Designing a nanobody against a peptidase

The target is a protein annotated as a peptidase, possibly a single domain of it, and the binder is a 120-residue nanobody.

Target sequence: MIKSFGHRALKRLYEQDDGSRLPQDMVPRIAAILAALDSAGSPQDLDRPSLRLHPLKGKRQGKWAVTVRANWRITFSMSDGNAFDVDFEDYH

Starting nanobody: EVQLAESGGGLVEPGGSLRLSCAASGRISDFNFMGWGRQAPGKQRELVATIIAGRGPMYVDSVKGRFTISRDNAKNTVYLQMNSLKPEDTAVYYCNALDLDSSDLGPNSWGQGTQVTVSS

The two are predicted to dock like this:
């Protein structure tokens, strides 16, 4: 399950099925990623070819990232089958 | 590469109905997401109806109660039933699909579109 969000528009999409606050061409993929996170038991459950799952380093160690498109990522941490601090970022 | 082909658009009077179809080259039961978006002249493309694996159909407020998305796995087709059409529904309608296990499906996997025009 997803337990917390760092991004209000992701939370709105997840809780209210309302993607109006996100880039509309990205909403289908964001929604699919959130659904996969909701059912994931570990970060490795998101190790899918199109997602390019990778761990983050440094101050963000313990977090993971998957690709939405171009430089845009969804980042998260996981513990005991739950996802935390799910965020949507432009990764430069 | 997954290919999507929309059909069923046309010219219809306000209050009328249309049924759009989206044929896919891949098996639709494998997709994490199937949906319909639309783009009116001078506006950004918006999603109007979606099916996400593990969730029910979802609709934007402007079409709720009027549009119904469905899929038929035997025919490998996704449908959009559009009832009580309004001039504001005039747009090119696009089908979209995602398969997270395919590196060939990107965020821009849309069909060529089918025109829907609602005018008196």

The target's site is largely helical, with Pro28, Ala31, Ala32, Ile33 and Leu51 offering nonpolar surface alongside Pro49 and Ser50. Arg29, Arg48 and Arg69 supply positive charge, and Asp17 negative charge. Numbering is sequential along each chain, rather than following an antibody scheme. All structures here are computed, so every effect on binding is a prediction, not a measurement.

Each step modifies the current lead, initially the starting nanobody, and is compared with it.

1. L98Y, D99N and L100K, all in CDR3, are predicted to diminish binding. In the lead, Leu98 packs against target Arg29 and Asp99 only grazes Ser50. Leu100 rests on target Ala32 and Leu51 while its backbone hydrogen-bonds to Ser50. The variant has no reliable pose. Lysine plausibly suits this nonpolar patch among arginines poorly, but the three effects cannot be separated.

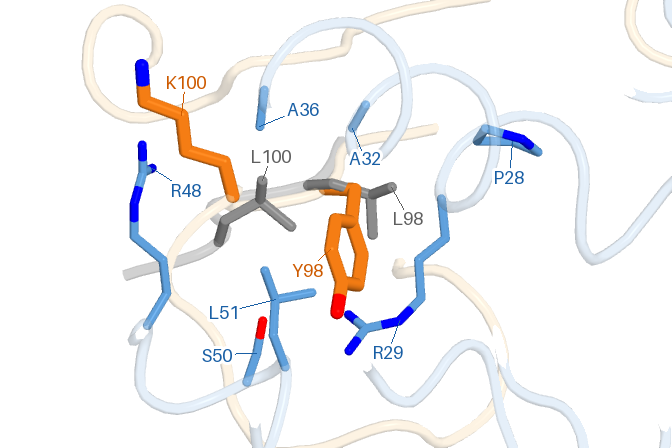
L100K and L98Y overlaid on the earlier pose near target Arg29, Ala32 and Leu51, with old side chains gray, new ones orange and target residues blue. Each close-up shows one of several predicted models, with close polar atoms joined by dashes; some don't hold up in repeat predictions, and the text doesn't count them.

2. With I52M and R55E in CDR2 and N108Y in CDR3, the nanobody is predicted to bind worse. Originally, Ile52 touches target Ala31, Arg55 pairs with Asp17 and hydrogen-bonds to the Tyr14 backbone, and Asn108 hydrogen-bonds to Arg69. The new placement is uncertain, though glutamate at 55 would turn an attraction into a repulsion.

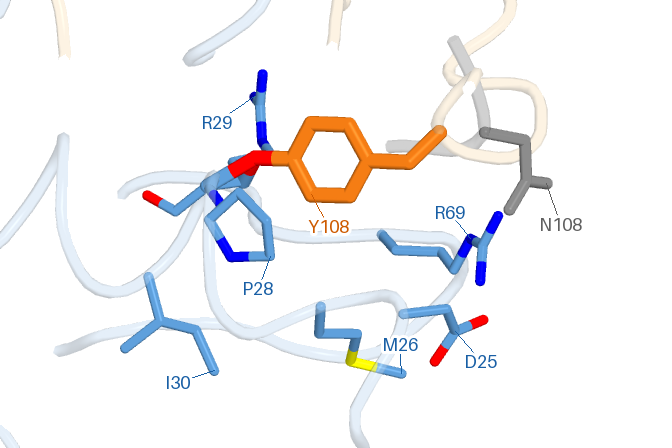
N108Y near target Pro28, Arg29 and Arg69.

3. R55H and M58K in CDR2, with L100E and D101Q in CDR3, are expected to reduce affinity. Besides altering Arg55 and Leu100, they replace Met58, which lies against target Asp17, and Asp101, which forms a salt bridge with Arg48. No convincing complex emerges. Losing charge pairs and putting a carboxylate on nonpolar surface could both contribute.

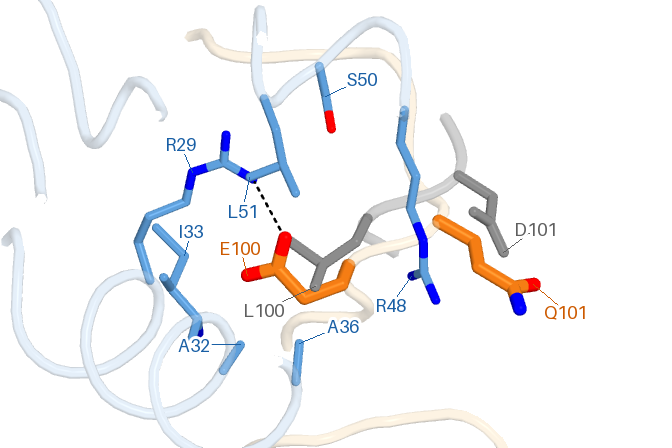
L100E and D101Q near target Ala32, Arg48 and Leu51.

4. P107A in CDR3 is predicted to be tolerated, without improving on the lead. Proline packs against target Arg29 and Arg69, whereas alanine makes no lasting contact. That packing apparently contributes little.

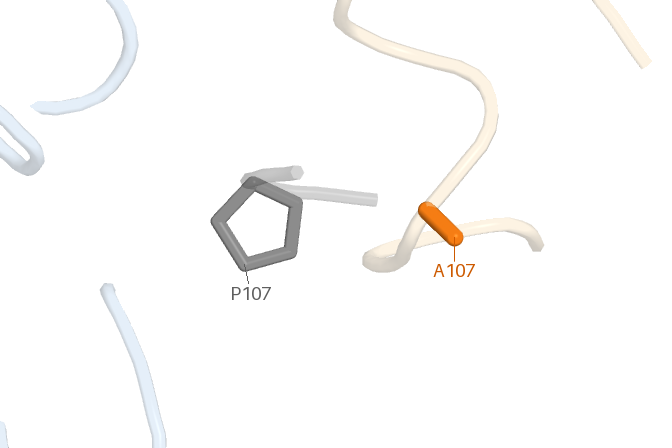
P107A with the old binder overlaid on the new pose and no target residue close enough to show.

5. For F33L in CDR1 with N96D and N108R in CDR3, the predicted effect is negative. The lead's Phe33 and Asn96 both rest on target Pro28, and Asn108 bonds to Arg69. The variant cannot be placed confidently. Aspartate might be costly to bury against proline, and arginine at 108 would face a like charge.

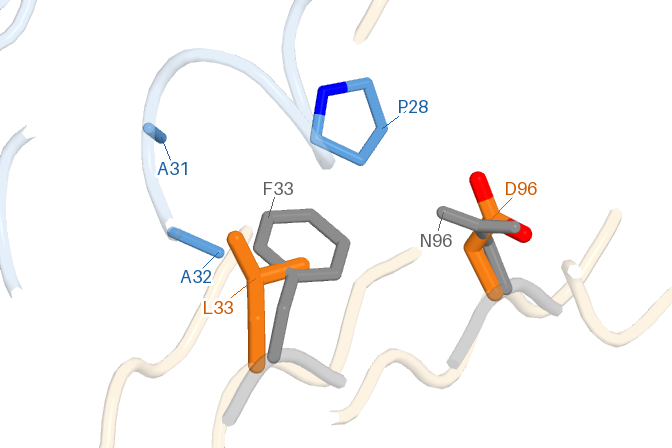
F33L and N96D overlaid on the earlier pose near target Pro28, Ala31 and Ala32.

6. The CDR3 substitutions L100I, P107S and N108S leave predicted binding about the same, and the lead stays. Ile100 keeps target Ala32 and Leu51 and adds Ile33, though the backbone-to-backbone bond with Ser50 goes. The serines give up the Arg29 and Arg69 contacts, and Asn96 leaves Pro28. Meanwhile, binder Arg55 gains packing on target Tyr14, and Leu105 on Ser50. Position 100 evidently accepts another branched aliphatic side chain.

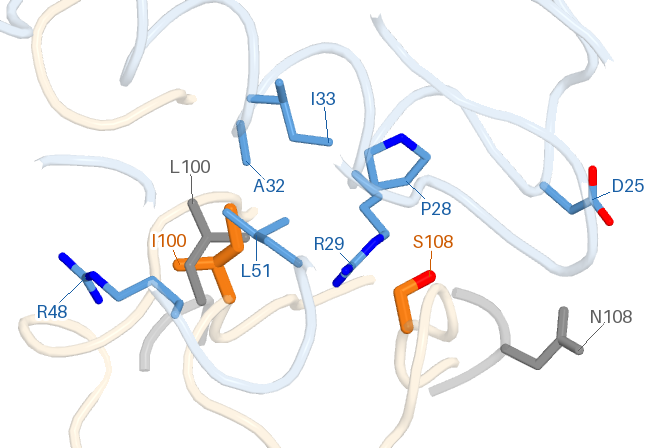
L100I and N108S near target Pro28, Ala32, Ile33 and Leu51.

7. R55E and M58V in CDR2, plus L98Y in CDR3, are predicted to be damaging. They replace both partners of target Asp17 and the leucine on Arg29, and no dependable pose results. R55E and L98Y each appeared in an earlier unfavorable set, but neither is tested alone.

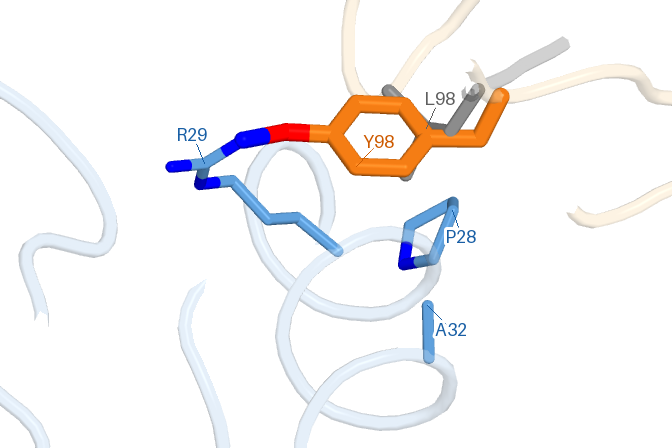
L98Y near target Pro28, Arg29 and Ala32.

8. F33L alone is predicted to be neutral and is not kept. Leucine preserves the CDR1 contact with target Pro28 and also reaches Ala32, while binder Pro107 slips off Arg29. An aromatic ring seems unnecessary here, which points toward N96D or N108R as the trouble in step 5.

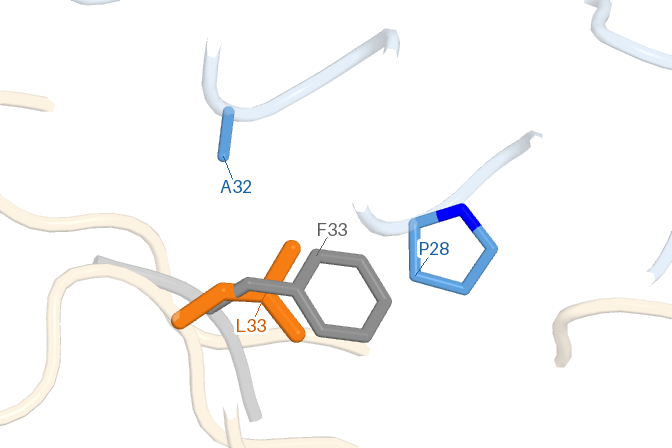
F33L beside target Pro28 and Ala32.

9. Combining R55H in CDR2 with L98W, D99L and L100W in CDR3 is expected to reduce affinity. The variant lacks a trustworthy pose. Histidine is a poor stand-in for arginine opposite target Asp17, and tryptophans may be too bulky where the leucines meet Arg29, Ala32 and Leu51.

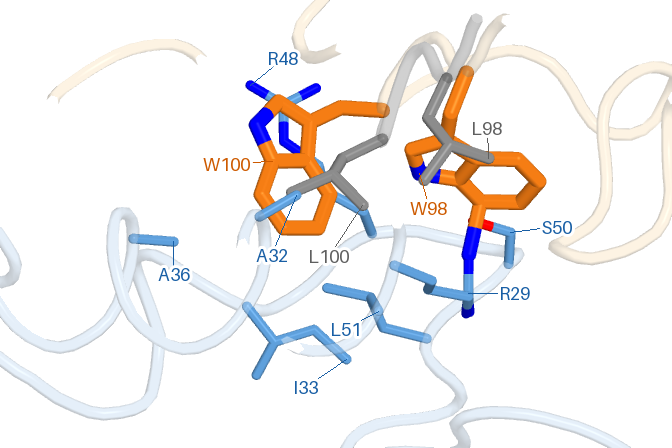
L100W and L98W near target Arg29, Ala32 and Leu51.

10. N32D in CDR1, with S103P and L105A in CDR3, is predicted to boost binding, and this becomes the current lead. Asn32 only brushes target Arg48, whereas aspartate forms a salt bridge with it. Position 103 stays marginal near Pro49, and Ala105 turns a glancing contact with Arg29 into a backbone hydrogen bond. Binder Leu100 and Asp101 gain packing around target Arg48, although the Ile52 contact with Ala31, the Arg55 bond to Tyr14 and the Pro107 contact with Arg29 fade. The new charge pair is an attractive explanation, but it is not isolated.

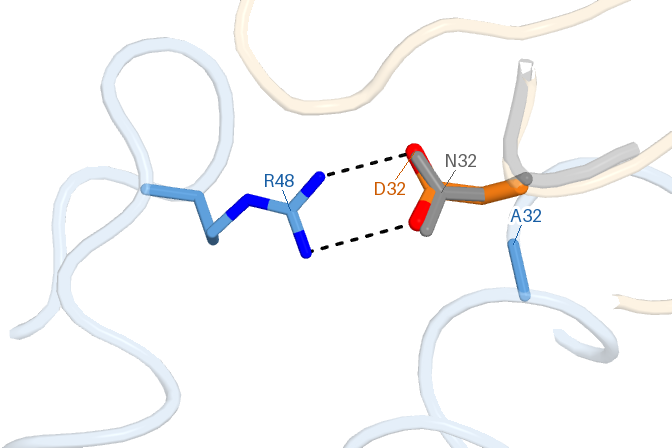
N32D beside target Arg48 and Ala32.

11. D32Q in CDR1, with L100N and P107A in CDR3, is predicted to bind far worse. No credible pose remains. Pro107 hardly touches the target and alanine was tolerated there before, so the likelier causes are losing the salt bridge to target Arg48 and making the well-packed position 100 polar.

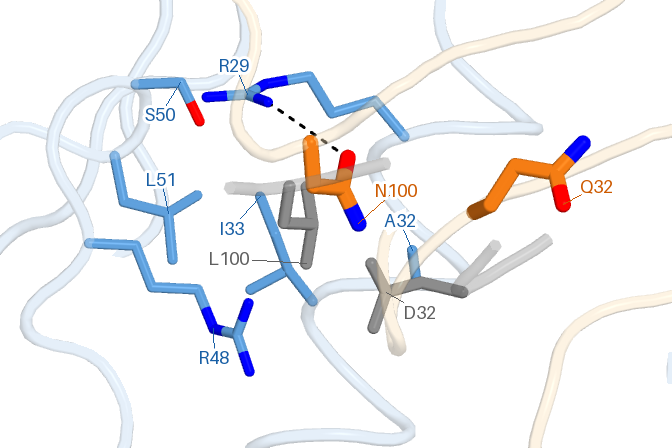
L100N and D32Q near target Ala32, Arg48 and Leu51.

12. F31L in CDR1, M58Q in CDR2, and S102D and A105L in CDR3 together leave expected affinity essentially unchanged, and the lead stays. Position 31 remains off the interface, Gln58 rests on target Asp17 as methionine did, and 102 still skims Ser50. Leu105 loses the backbone bond to Arg29, so small gains and losses may cancel.

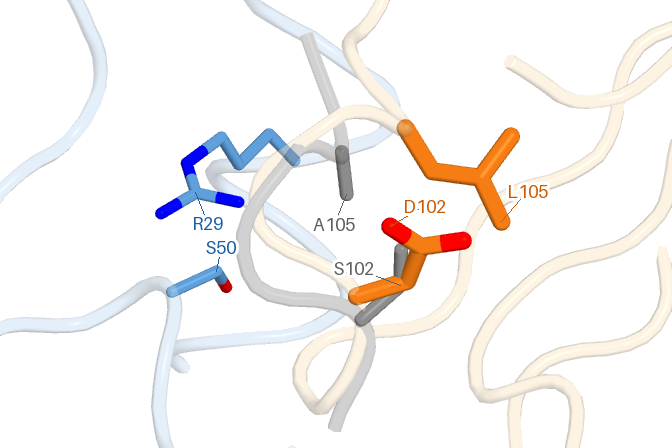
A105L and S102D near target Arg29 and Ser50.

13. I52V in CDR2, with D99S, G106Y and N108L in CDR3, is predicted to be advantageous, and all four are carried forward. Val52 settles onto target Ala31, which isoleucine was only grazing. Leu108 packs on Pro28, where asparagine merely brushed Asp25. Ser99 gives up a faint Arg48 contact, Tyr106 like glycine makes no steady contact, and Ala105 loses its bond to Arg29. Better nonpolar packing plausibly explains the gain.

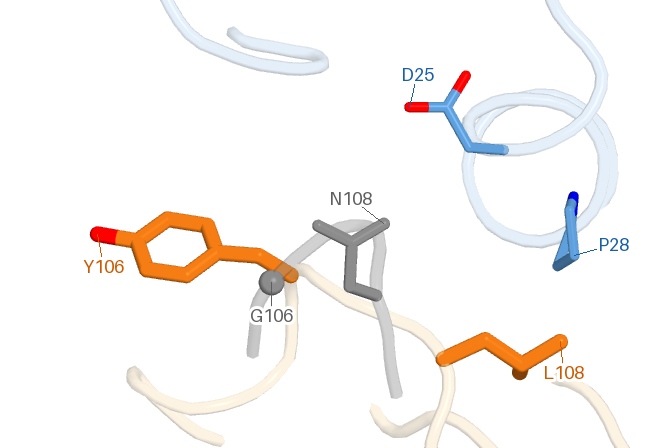
G106Y and N108L near target Asp25 and Pro28.

14. P107E in CDR3 is expected to enhance affinity greatly, giving a new lead. Proline had no steady contact by this stage, while glutamate forms a salt bridge with target Arg69. Binder Leu100 also gains target Ile33, and Ala105 recovers its bond to Arg29. This substitution is isolated, and since alanine and serine brought no gain in earlier backgrounds, the charge probably matters more than simply removing proline.

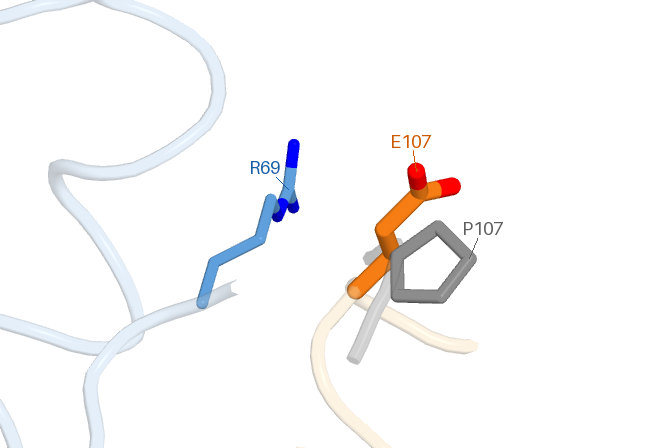
P107E beside target Arg69.

15. For D32F and F33L in CDR1 with L98T and L100D in CDR3, the predicted effect is strongly negative. The variant has no well-defined pose. The set removes Asp32's salt bridge to target Arg48, shortens the side chain on Arg29 and puts a charge where Leu100 nestles against Ala32, Ile33 and Leu51. F33L, harmless alone earlier, is the least likely cause.

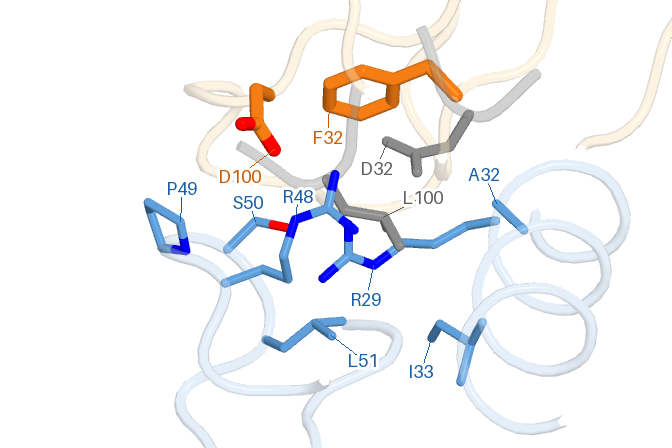
L100D and D32F overlaid on the earlier pose near target Ala32, Ile33, Arg48 and Leu51.

16. With G56T and M58Q in CDR2 and S102D in CDR3, the nanobody is predicted to bind better, and the set is kept. Gln58 retains methionine's packing on target Asp17 and adds a hydrogen bond, as its amide allows. Position 56 still has no steady contact, and 102 remains at the edge of Ser50. M58Q and S102D were also in the neutral step 12, without that bond, so the benefit may depend on context.

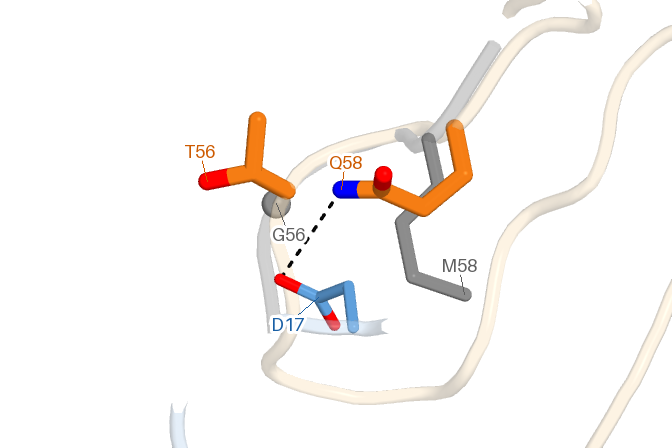
M58Q and G56T near target Asp17.

This last lead is the best design overall, combining steps 10, 13, 14 and 16. It has a confidently modeled interface and is predicted to bind far better than the start.

Final nanobody: EVQLAESGGGLVEPGGSLRLSCAASGRISDFDFMGWGRQAPGKQRELVATIVAGRTPQYVDSVKGRFTISRDNAKNTVYLQMNSLKPEDTAVYYCNALSLDDPDAYELSWGQGTQVTVSS

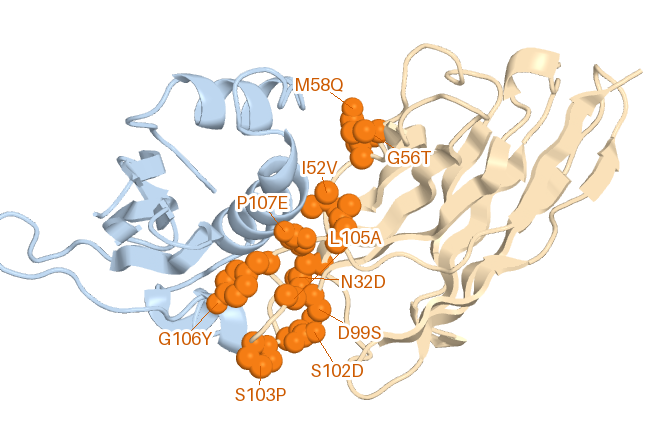
The final complex, with the target pale blue, the binder pale orange and side chains that differ from the start as orange spheres.

The predictions favor a nonpolar center ringed by complementary charges. Binder position 100 suits leucine or isoleucine, packed against target Ala32, Ile33 and Leu51 with its backbone bonded to Ser50. Target Pro28 takes phenylalanine or leucine at 33 and leucine at 108, Ala31 takes valine at 52, and Arg29 takes leucine at 98 and a backbone bond from Ala105.

Around the rim, the models favor aspartates at binder positions 32 and 101 for target Arg48, and Arg55 and Gln58 for Asp17. Glutamate at 107 gives the clearest single predicted gain, although its salt bridge is not among the final model's steady contacts, where binder Tyr106 packs on target Arg29 and Arg69.

The predictions disfavor polar, charged or very bulky residues at 100, replacing Leu98, removing the charges at 32, 55 or 101, and placing like charges opposite each other. These cautions come from combined substitutions, so each is less certain individually.